# Mutations in a nanobody designed against Group-specific protein

Target, Group-specific protein: MKFDDQRLLGVRLGSVLVTEENQYLVIKKKDHYALLNIHNLECTHVEVQLEHLEEMLREDFQESITEIIAPEHIKIVAKNVI

Starting nanobody, numbered sequentially along the chain: QVQLVESGGGSVQPGESLRLSCQASGRGVSELGIAWYRQAPGKQRELVARISMYGRNIYGDSAWGRFTISRDNTRNTVYLQMTSLNVEDTAVYYCNGAFSPFGHRDFTFDYWGRGTQVTVSS

Computed backbone of the complex, before any changes:
């Protein structure tokens, strides 16, 4: 039985949205959301609500999300540099 | 066959405004995802703005807060209103239209206009 609140499985602020081609970090600007491509660091600014981001990726970018990584499972690790 | 014709480019001074137009023929602009891209000399083409067939407005970093994309189905035209222009906005601006009759990227038809030059110089 799925005892899941959709908020736990859905797109949230700080989620990483994985598609076959890209990985996007969901960030919030002052009055809107943006998708930060974590490889090239380009932002795409959108005027949609958080719950519509998956639909937007599918319909407007032809990208289907294959995985949503919750913010709690994301860590930035600096390499050992001097 | 879809054709896209850009117009409205020109030379302006920093701080001024321009409105670019992309007129489609062969299909209605409501059936297309229409985007503006730009390419400055020596740089890669970058997304400026997109208006989806579902009415979503999407902006690249260079456009956010300064440029507005809109659609007029009666004139079959997509507009890019550019304000607060600066020298870094100098580029050829291209209209791109995409149509996917099957909702699958392997069957997406891409159409590009010839571009319109925008030059911002003091």
């Amino acid at each position: 039985m799925k005892f899941d609140d959709q908020r736990l499985l859905g797109v949230r602020l700080g989620s990483v949205l994985v598609t076959e081609e890209n990985q996007y970090l969901v960030i919030k600007k002052k009055d809107h959301y943006a998708l930060l491509n974590i490889h090239n660091l380009e932002c795409t600014h959108v005027e949609v609500q958080l719950e519509h981001l998956e639909e937007m990726l599918r319909e407007d970018f032809q990208e289907s999300i294959t995985e949503i990584i919750a913010p709690e499972h994301i860590k930035i690790v600096a390499k050992n540099v001097i | 066959q879809v054709q896209l014709v850009e117009s409205g480019g020109g030379s302006v001074q920093p701080g001024e405004s321009l409105r670019l137009s992309c007129q489609a023929s062969g299909r209605g602009v409501s059936e297309l995802g229409i985007a503006w891209y730009r390419q400055a000399p020596g740089k890669q083409r970058e997304l400026v703005a997109r208006i989806s067939m579902y009415g979503r407005n999407i902006y690249g970093d260079s456009a956010w807060g300064r440029f507005t994309i809109s659609r007029d189905n009666t004139r079959n035209t997509v507009y890019l209103q550019m304000t607060s222009l600066n020298v870094e906005d100098t580029a050829v601006y291209y209209c791109n239209g995409a149509f996917s009759p099957f909702g699958h990227r392997d069957f997406t038809f891409d159409y590009w206009g010839r571009g319109t030059q925008v030059t911002v110089s003091s």

All structures and effects on binding described here are computed predictions, not laboratory measurements.

## Trial 1: S52T + Y54D + R56Q + Y59W

S52T + Y54D + R56Q + Y59W comes out far behind the starting design in the prediction. In that parent, CDR2 faces an acidic target helix: binder S52 hydrogen-bonds to D60, Y54 lies against E59, and R56 forms salt bridges with E55, E59 and D60. The variant has no reliable pose. Removing a positive charge and adding a negative one here plausibly contributes.

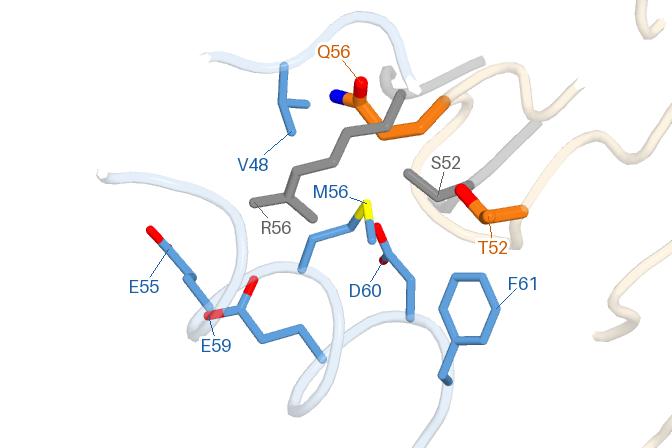
R56Q and S52T near target E55, E59 and D60, with old side chains gray, new ones orange and target residues blue. In every panel, a dashed line is a polar contact in that particular model; the text follows the consensus of the predictions, so the two can differ.

## Trial 2: I58V + Y59A

I58V + Y59A also falls far behind, with no dependable placement. In the parent's CDR2, I58 rests against target V46, M56, D60 and F61, and Y59 pairs backbone to backbone with target H45. Both side chains shrink, and their effects cannot be separated.

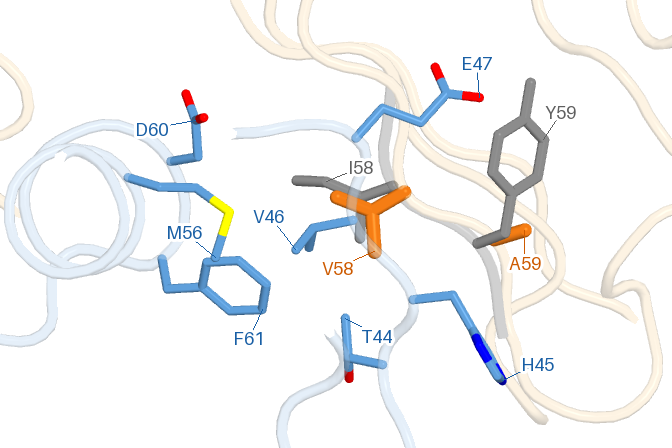
I58V and Y59A laid onto the parent's pose, near target H45, V46, M56 and F61.

## Trial 3: S52G + N57H

With S52G + N57H, the design comes out far ahead in the prediction and becomes the parent. Binder G52 gives up serine's hydrogen bond and only grazes target D60. H57, like the asparagine before it, brushes target H45, V46 and E47. These contacts do not explain the gain, though glycine may let CDR2 settle more comfortably.

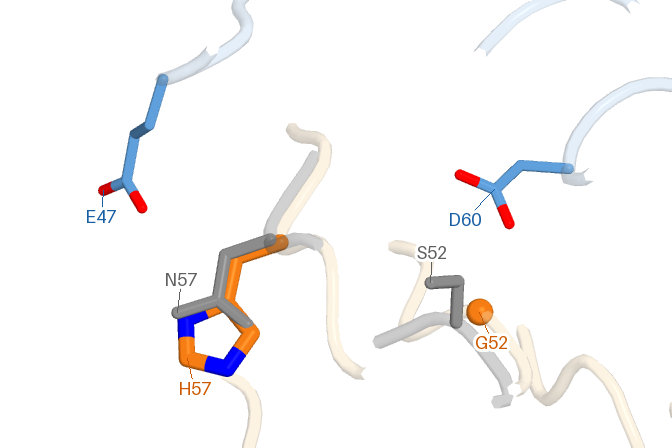
N57H and S52G with target E47 and D60.

## Trial 4: G52R + Y54H + Y59W + R105F

G52R + Y54H + Y59W + R105F lands far behind the new parent. No trustworthy pose emerges. R105F removes the CDR3 salt bridge to target E21, while G52R puts a long side chain beside target D60. Any of the mutations could be responsible.

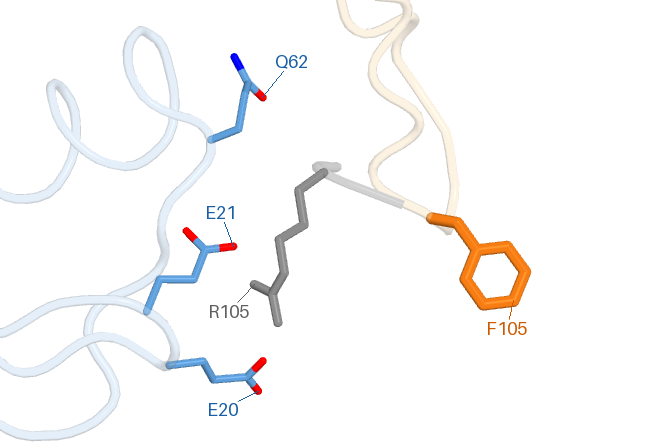
R105F laid onto the parent's pose, near target E20, E21 and Q62.

## Trial 5: G33N + Y54K + R56Y + I58A

The prediction puts G33N + Y54K + R56Y + I58A ahead, and all four mutations are carried forward. In CDR1, N33 reaches target D60, where glycine had no steady contact. Binder K54 keeps the contact with target E59 and adds a salt bridge to E55. Y56 trades arginine's salt bridges for a hydrogen bond to target E55 and lies along V48, H52 and M56. A58 retains only target F61 from isoleucine's contacts.

The backbone at binder positions 53, 54 and 56 now hydrogen-bonds to target D60, and binder R50 engages D60 and F61. The loop appears to grip the helix end better while keeping a positive charge nearby, though no single mutation can take the credit.

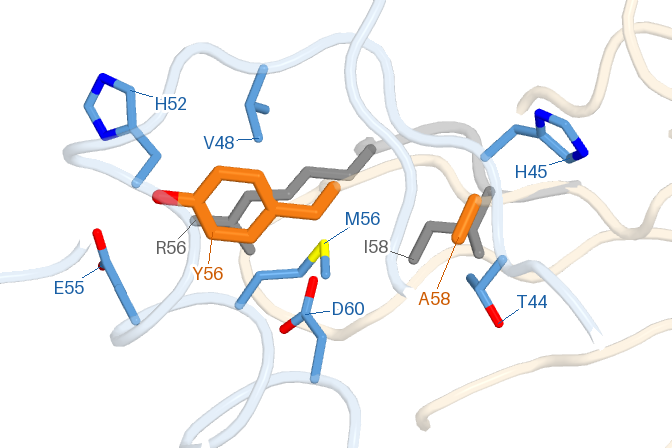
R56Y and I58A with target V48, H52, E55, M56 and D60.

## Trial 6: R50P + G52P + K54Q + Y59W

R50P + G52P + K54Q + Y59W finishes far behind and cannot be placed reliably. The mutations remove the arginine that bonded to the backbone of target D60 and the lysine paired with target E55. Proline restricts the backbone and lacks an amide hydrogen, so the new prolines may also distort CDR2.

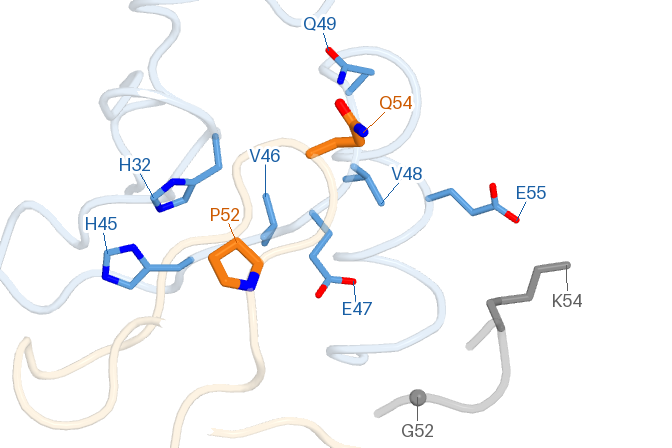
K54Q and G52P laid onto the parent's pose, with target H45, E47, V48 and E55.

## Trial 7: Y56F + R105I

Y56F + R105I comes out behind the parent. Binder F56 keeps its backbone bond to target D60 and gains F61, but loses the H52 contact and, without a hydroxyl, the hydrogen bond to E55. I105 meets target E20 and E21, whereas arginine only skimmed Q62. Both mutations put nonpolar groups beside acidic residues, which may account for the decline.

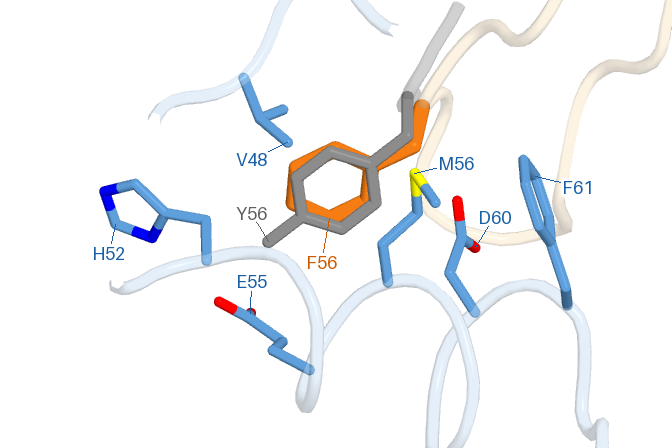
Y56F with target V48, H52, E55, M56, D60 and F61.

## Trial 8: G52Y + A58Y

For G52Y + A58Y, the prediction is far behind the parent and offers no credible pose. The parent's G52 sits near target D60, and its A58 against target F61. Large rings at these positions probably crowd the interface.

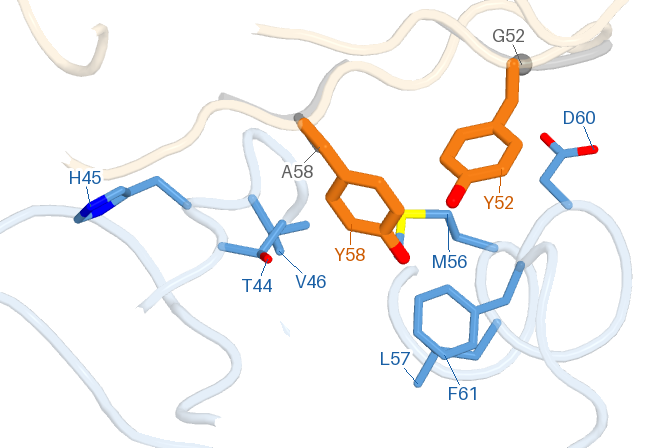
A58Y and G52Y with target V46, M56, D60 and F61.

## Trial 9: R50Y + Y56H + F99I

R50Y + Y56H + F99I comes out ahead and becomes the parent. Binder Y50 keeps the contact with target F61 but loses arginine's bond to the D60 backbone. H56 gives up target V48, H52 and E55, gains F61, and hydrogen-bonds to D60 through both side chain and backbone. In CDR3, I99 lightly touches target Q62, where phenylalanine made no steady contact.

Binder N33 moves from target D60 to a hydrogen bond with Q62, P101 settles against Q62 and E63, and K54 loses its bridge to E55. The gain may reflect a better fit around target residues 60 to 63.

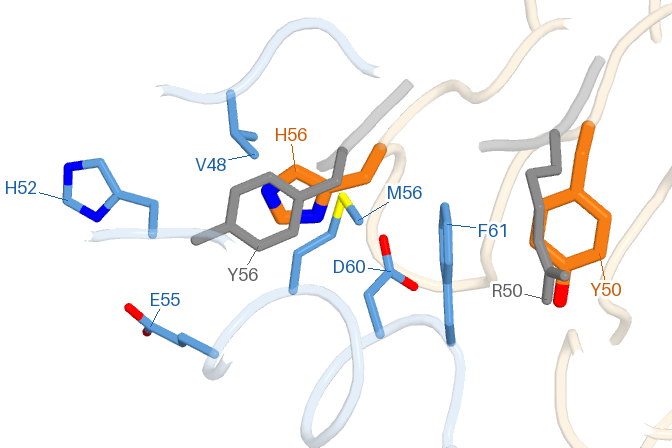
Y56H and R50Y with target M56, D60 and F61.

## Trial 10: G52H + M53Y + Y59R

G52H + M53Y + Y59R trails far behind in the prediction, leaving the pose uncertain. In the parent, the M53 backbone bonds to target D60 and the Y59 backbone to target H45. New side chains could in principle keep those bonds, so crowding or a changed loop shape is a possible cause.

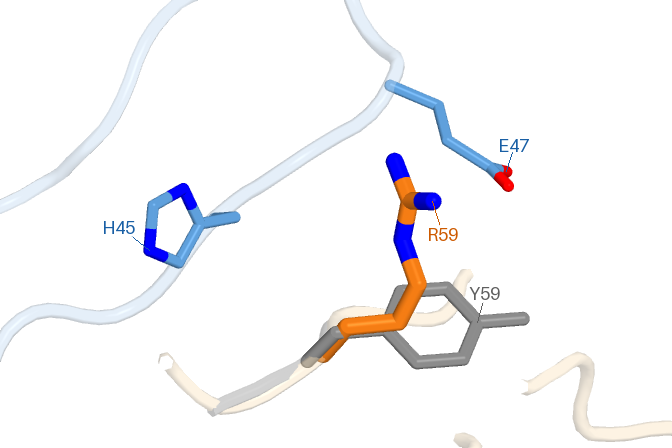
Y59R laid onto the parent's pose, near target H45 and E47.

## Trial 11: H56Y + S100D

H56Y + S100D ends up far behind, and the pose shifts. Binder Y56 regains target V48 and E55 but loses F61 and histidine's side-chain bond to D60. D100 loses serine's faint contact with target Q62, and binder N33 and P101 also leave Q62. Binder E46 approaches the like-charged target E42. Tyrosine at 56 belonged to an earlier improvement, so the loss may depend on its new surroundings or on the added acid in CDR3.

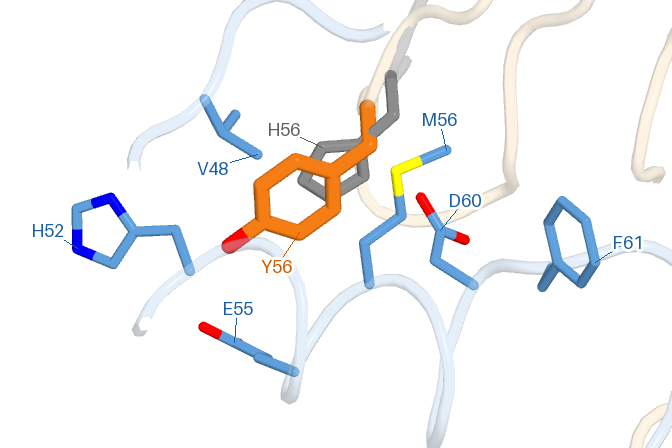
H56Y with target V48, E55, M56, D60 and F61.

## Trial 12: N33D + Y50L + S100T + F102Y

The prediction places N33D + Y50L + S100T + F102Y far behind, in an altered pose. Binder D33 loses the hydrogen bond to target Q62 and sits near D60, where repulsion is likely. L50 touches target Q62 instead of F61. In CDR3, neither T100 nor Y102 holds a steady contact, whereas F102 lay against target T44 and F61 and paired with the F61 backbone. Losing the aromatic contacts around F61 probably adds to the cost.

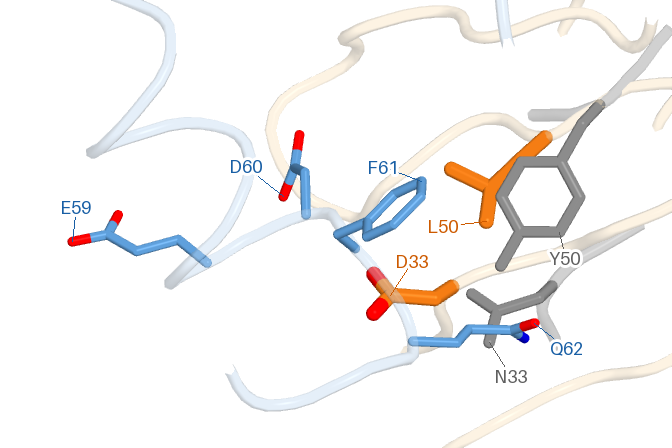
N33D and Y50L with target E59, D60, F61 and Q62.

## Trial 13: A58I + Y59K

A58I + Y59K comes out far behind, with no well-defined pose. Binder A58 touched target F61, next to the backbone pairing of Y59 with target H45. Isoleucine fitted at 58 in the starting design, so either the remodelled interface no longer accommodates it or the loss of tyrosine is responsible.

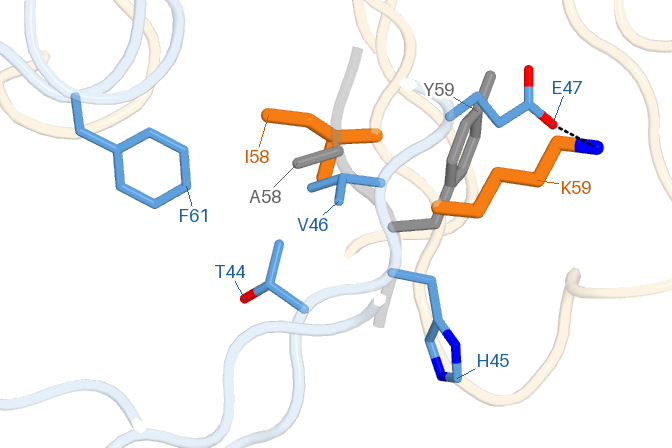
A58I and Y59K with target H45, V46, E47 and F61.

## Trial 14: K54Q + Y59A

With K54Q + Y59A, the design drops far behind and its pose moves. Binder Q54 still touches target E59 and D60 but cannot form the salt bridge that lysine makes with E59 in the parent. Binder A59 keeps the backbone pairing with target H45, while H57 loses a hydrogen bond to target E47. The lysine's charge, the tyrosine's ring or both may help hold the parent's orientation.

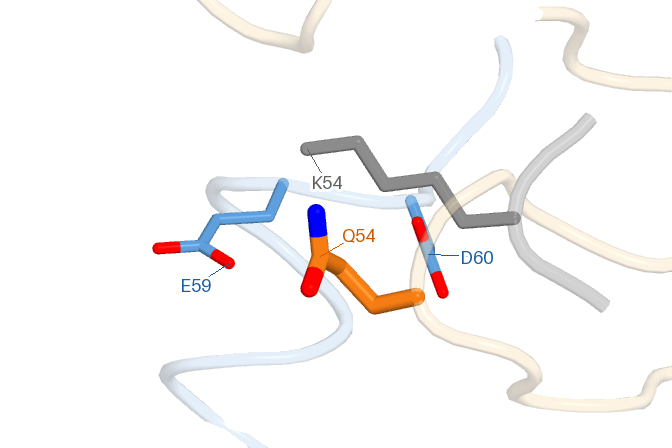
K54Q with target E59 and D60.

## Trial 15: G52M + S100R

G52M + S100R is far behind the parent in the prediction. Binder M52 presses against target M56, D60 and F61, which glycine scarcely reached, and R100 finds no steady partner. The pose shifts, separating binder N33 from target Q62, Y50 from F61 and K54 from E59. Methionine may act as a wedge, gaining contacts at its neighbours' expense.

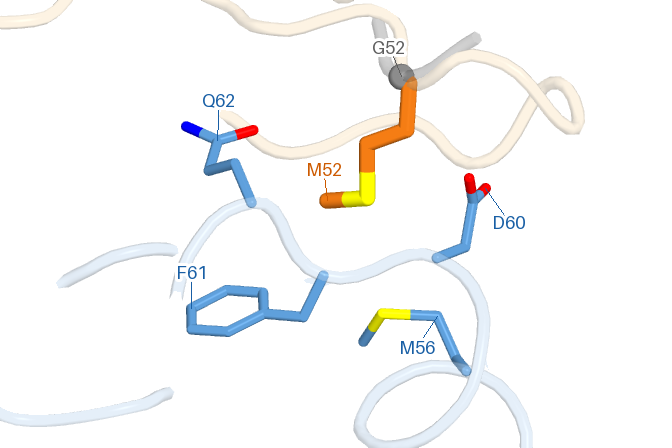
G52M with target M56, D60, F61 and Q62.

## Trial 16: G52R + S100G + F102I

G52R + S100G + F102I likewise comes out far behind in a displaced pose. Binder R52 contacts target M56 and bonds to the D60 backbone, but binder M53 loses its bond to D60. G100 has no steady contact, and I102 only brushes target Q62 and E63, giving up phenylalanine's hold on T44 and F61. Both crowding in CDR2 and a loosened CDR3 are plausible causes.

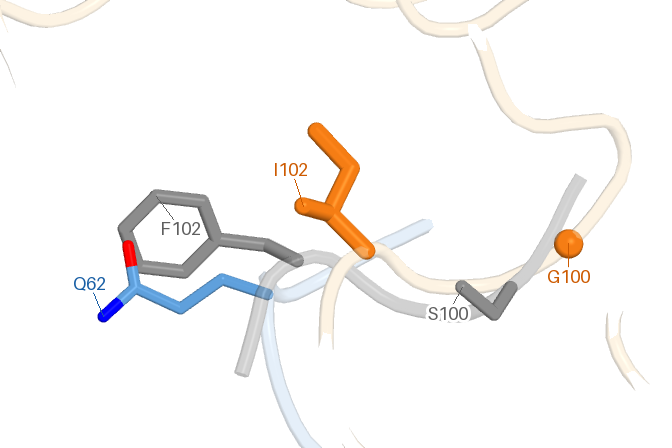
F102I and S100G near target Q62, with the parent laid onto the new pose.

## Trial 17: G52N + Y59F + R105S

The prediction leaves G52N + Y59F + R105S far behind. Binder N52 lies against target D60, and F59 keeps the H45 pairing while adding a contact with target E47. Neither arginine nor serine at 105 has a steady contact. The pose shifts, and binder N33, Y50 and M53 lose their links to target Q62, F61 and D60, respectively. This resembles the losses seen with M52 and R52, suggesting that even asparagine is too large here.

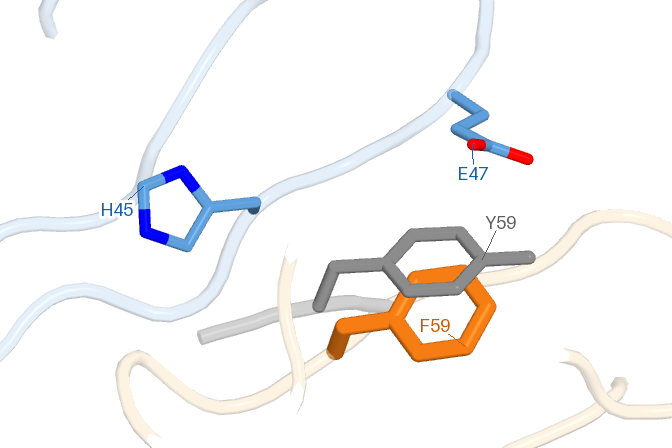
Y59F with target H45 and E47.

## What the predictions favor

The best design comes from trial 9 and carries G33N + R50Y + S52G + Y54K + R56H + N57H + I58A + F99I. It comes out far ahead of the start, with a confidently predicted interface.

Final nanobody: QVQLVESGGGSVQPGESLRLSCQASGRGVSELNIAWYRQAPGKQRELVAYIGMKGHHAYGDSAWGRFTISRDNTRNTVYLQMTSLNVEDTAVYYCNGAISPFGHRDFTFDYWGRGTQVTVSS

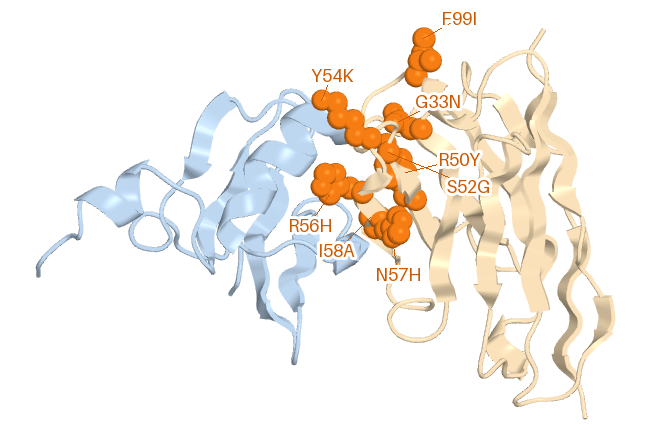
The final complex, with the target pale blue, the binder pale orange and side chains that differ from the start as orange spheres.

The predictions favor a CDR2 whose backbone, from residues 53 to 56, hydrogen-bonds to target D60. The preferred binder residues around it are glycine at 52, lysine at 54 to pair with target E59, and histidine at 56 to bond with D60. Target F61 is best surrounded by binder Y50, H56 and F102, with a small alanine at 58.

Along the target strand, binder H57 bonds to E47, Y59 pairs with the H45 backbone, and framework D61 and W64 meet H45, with W64 also reaching H32, V46 and E47. On the target loops, a neutral N33 bonds to Q62, while CDR3 residues P101, G103 and H104 together engage Q62, E63, N22 and E21.

The predictions disfavor bulk at binder position 52, acids at 33 and 54 near the acidic helix, and replacement of Y59, S100 or F102. Because every trial combines mutations, these preferences are inferred from patterns, and none is established for a single residue.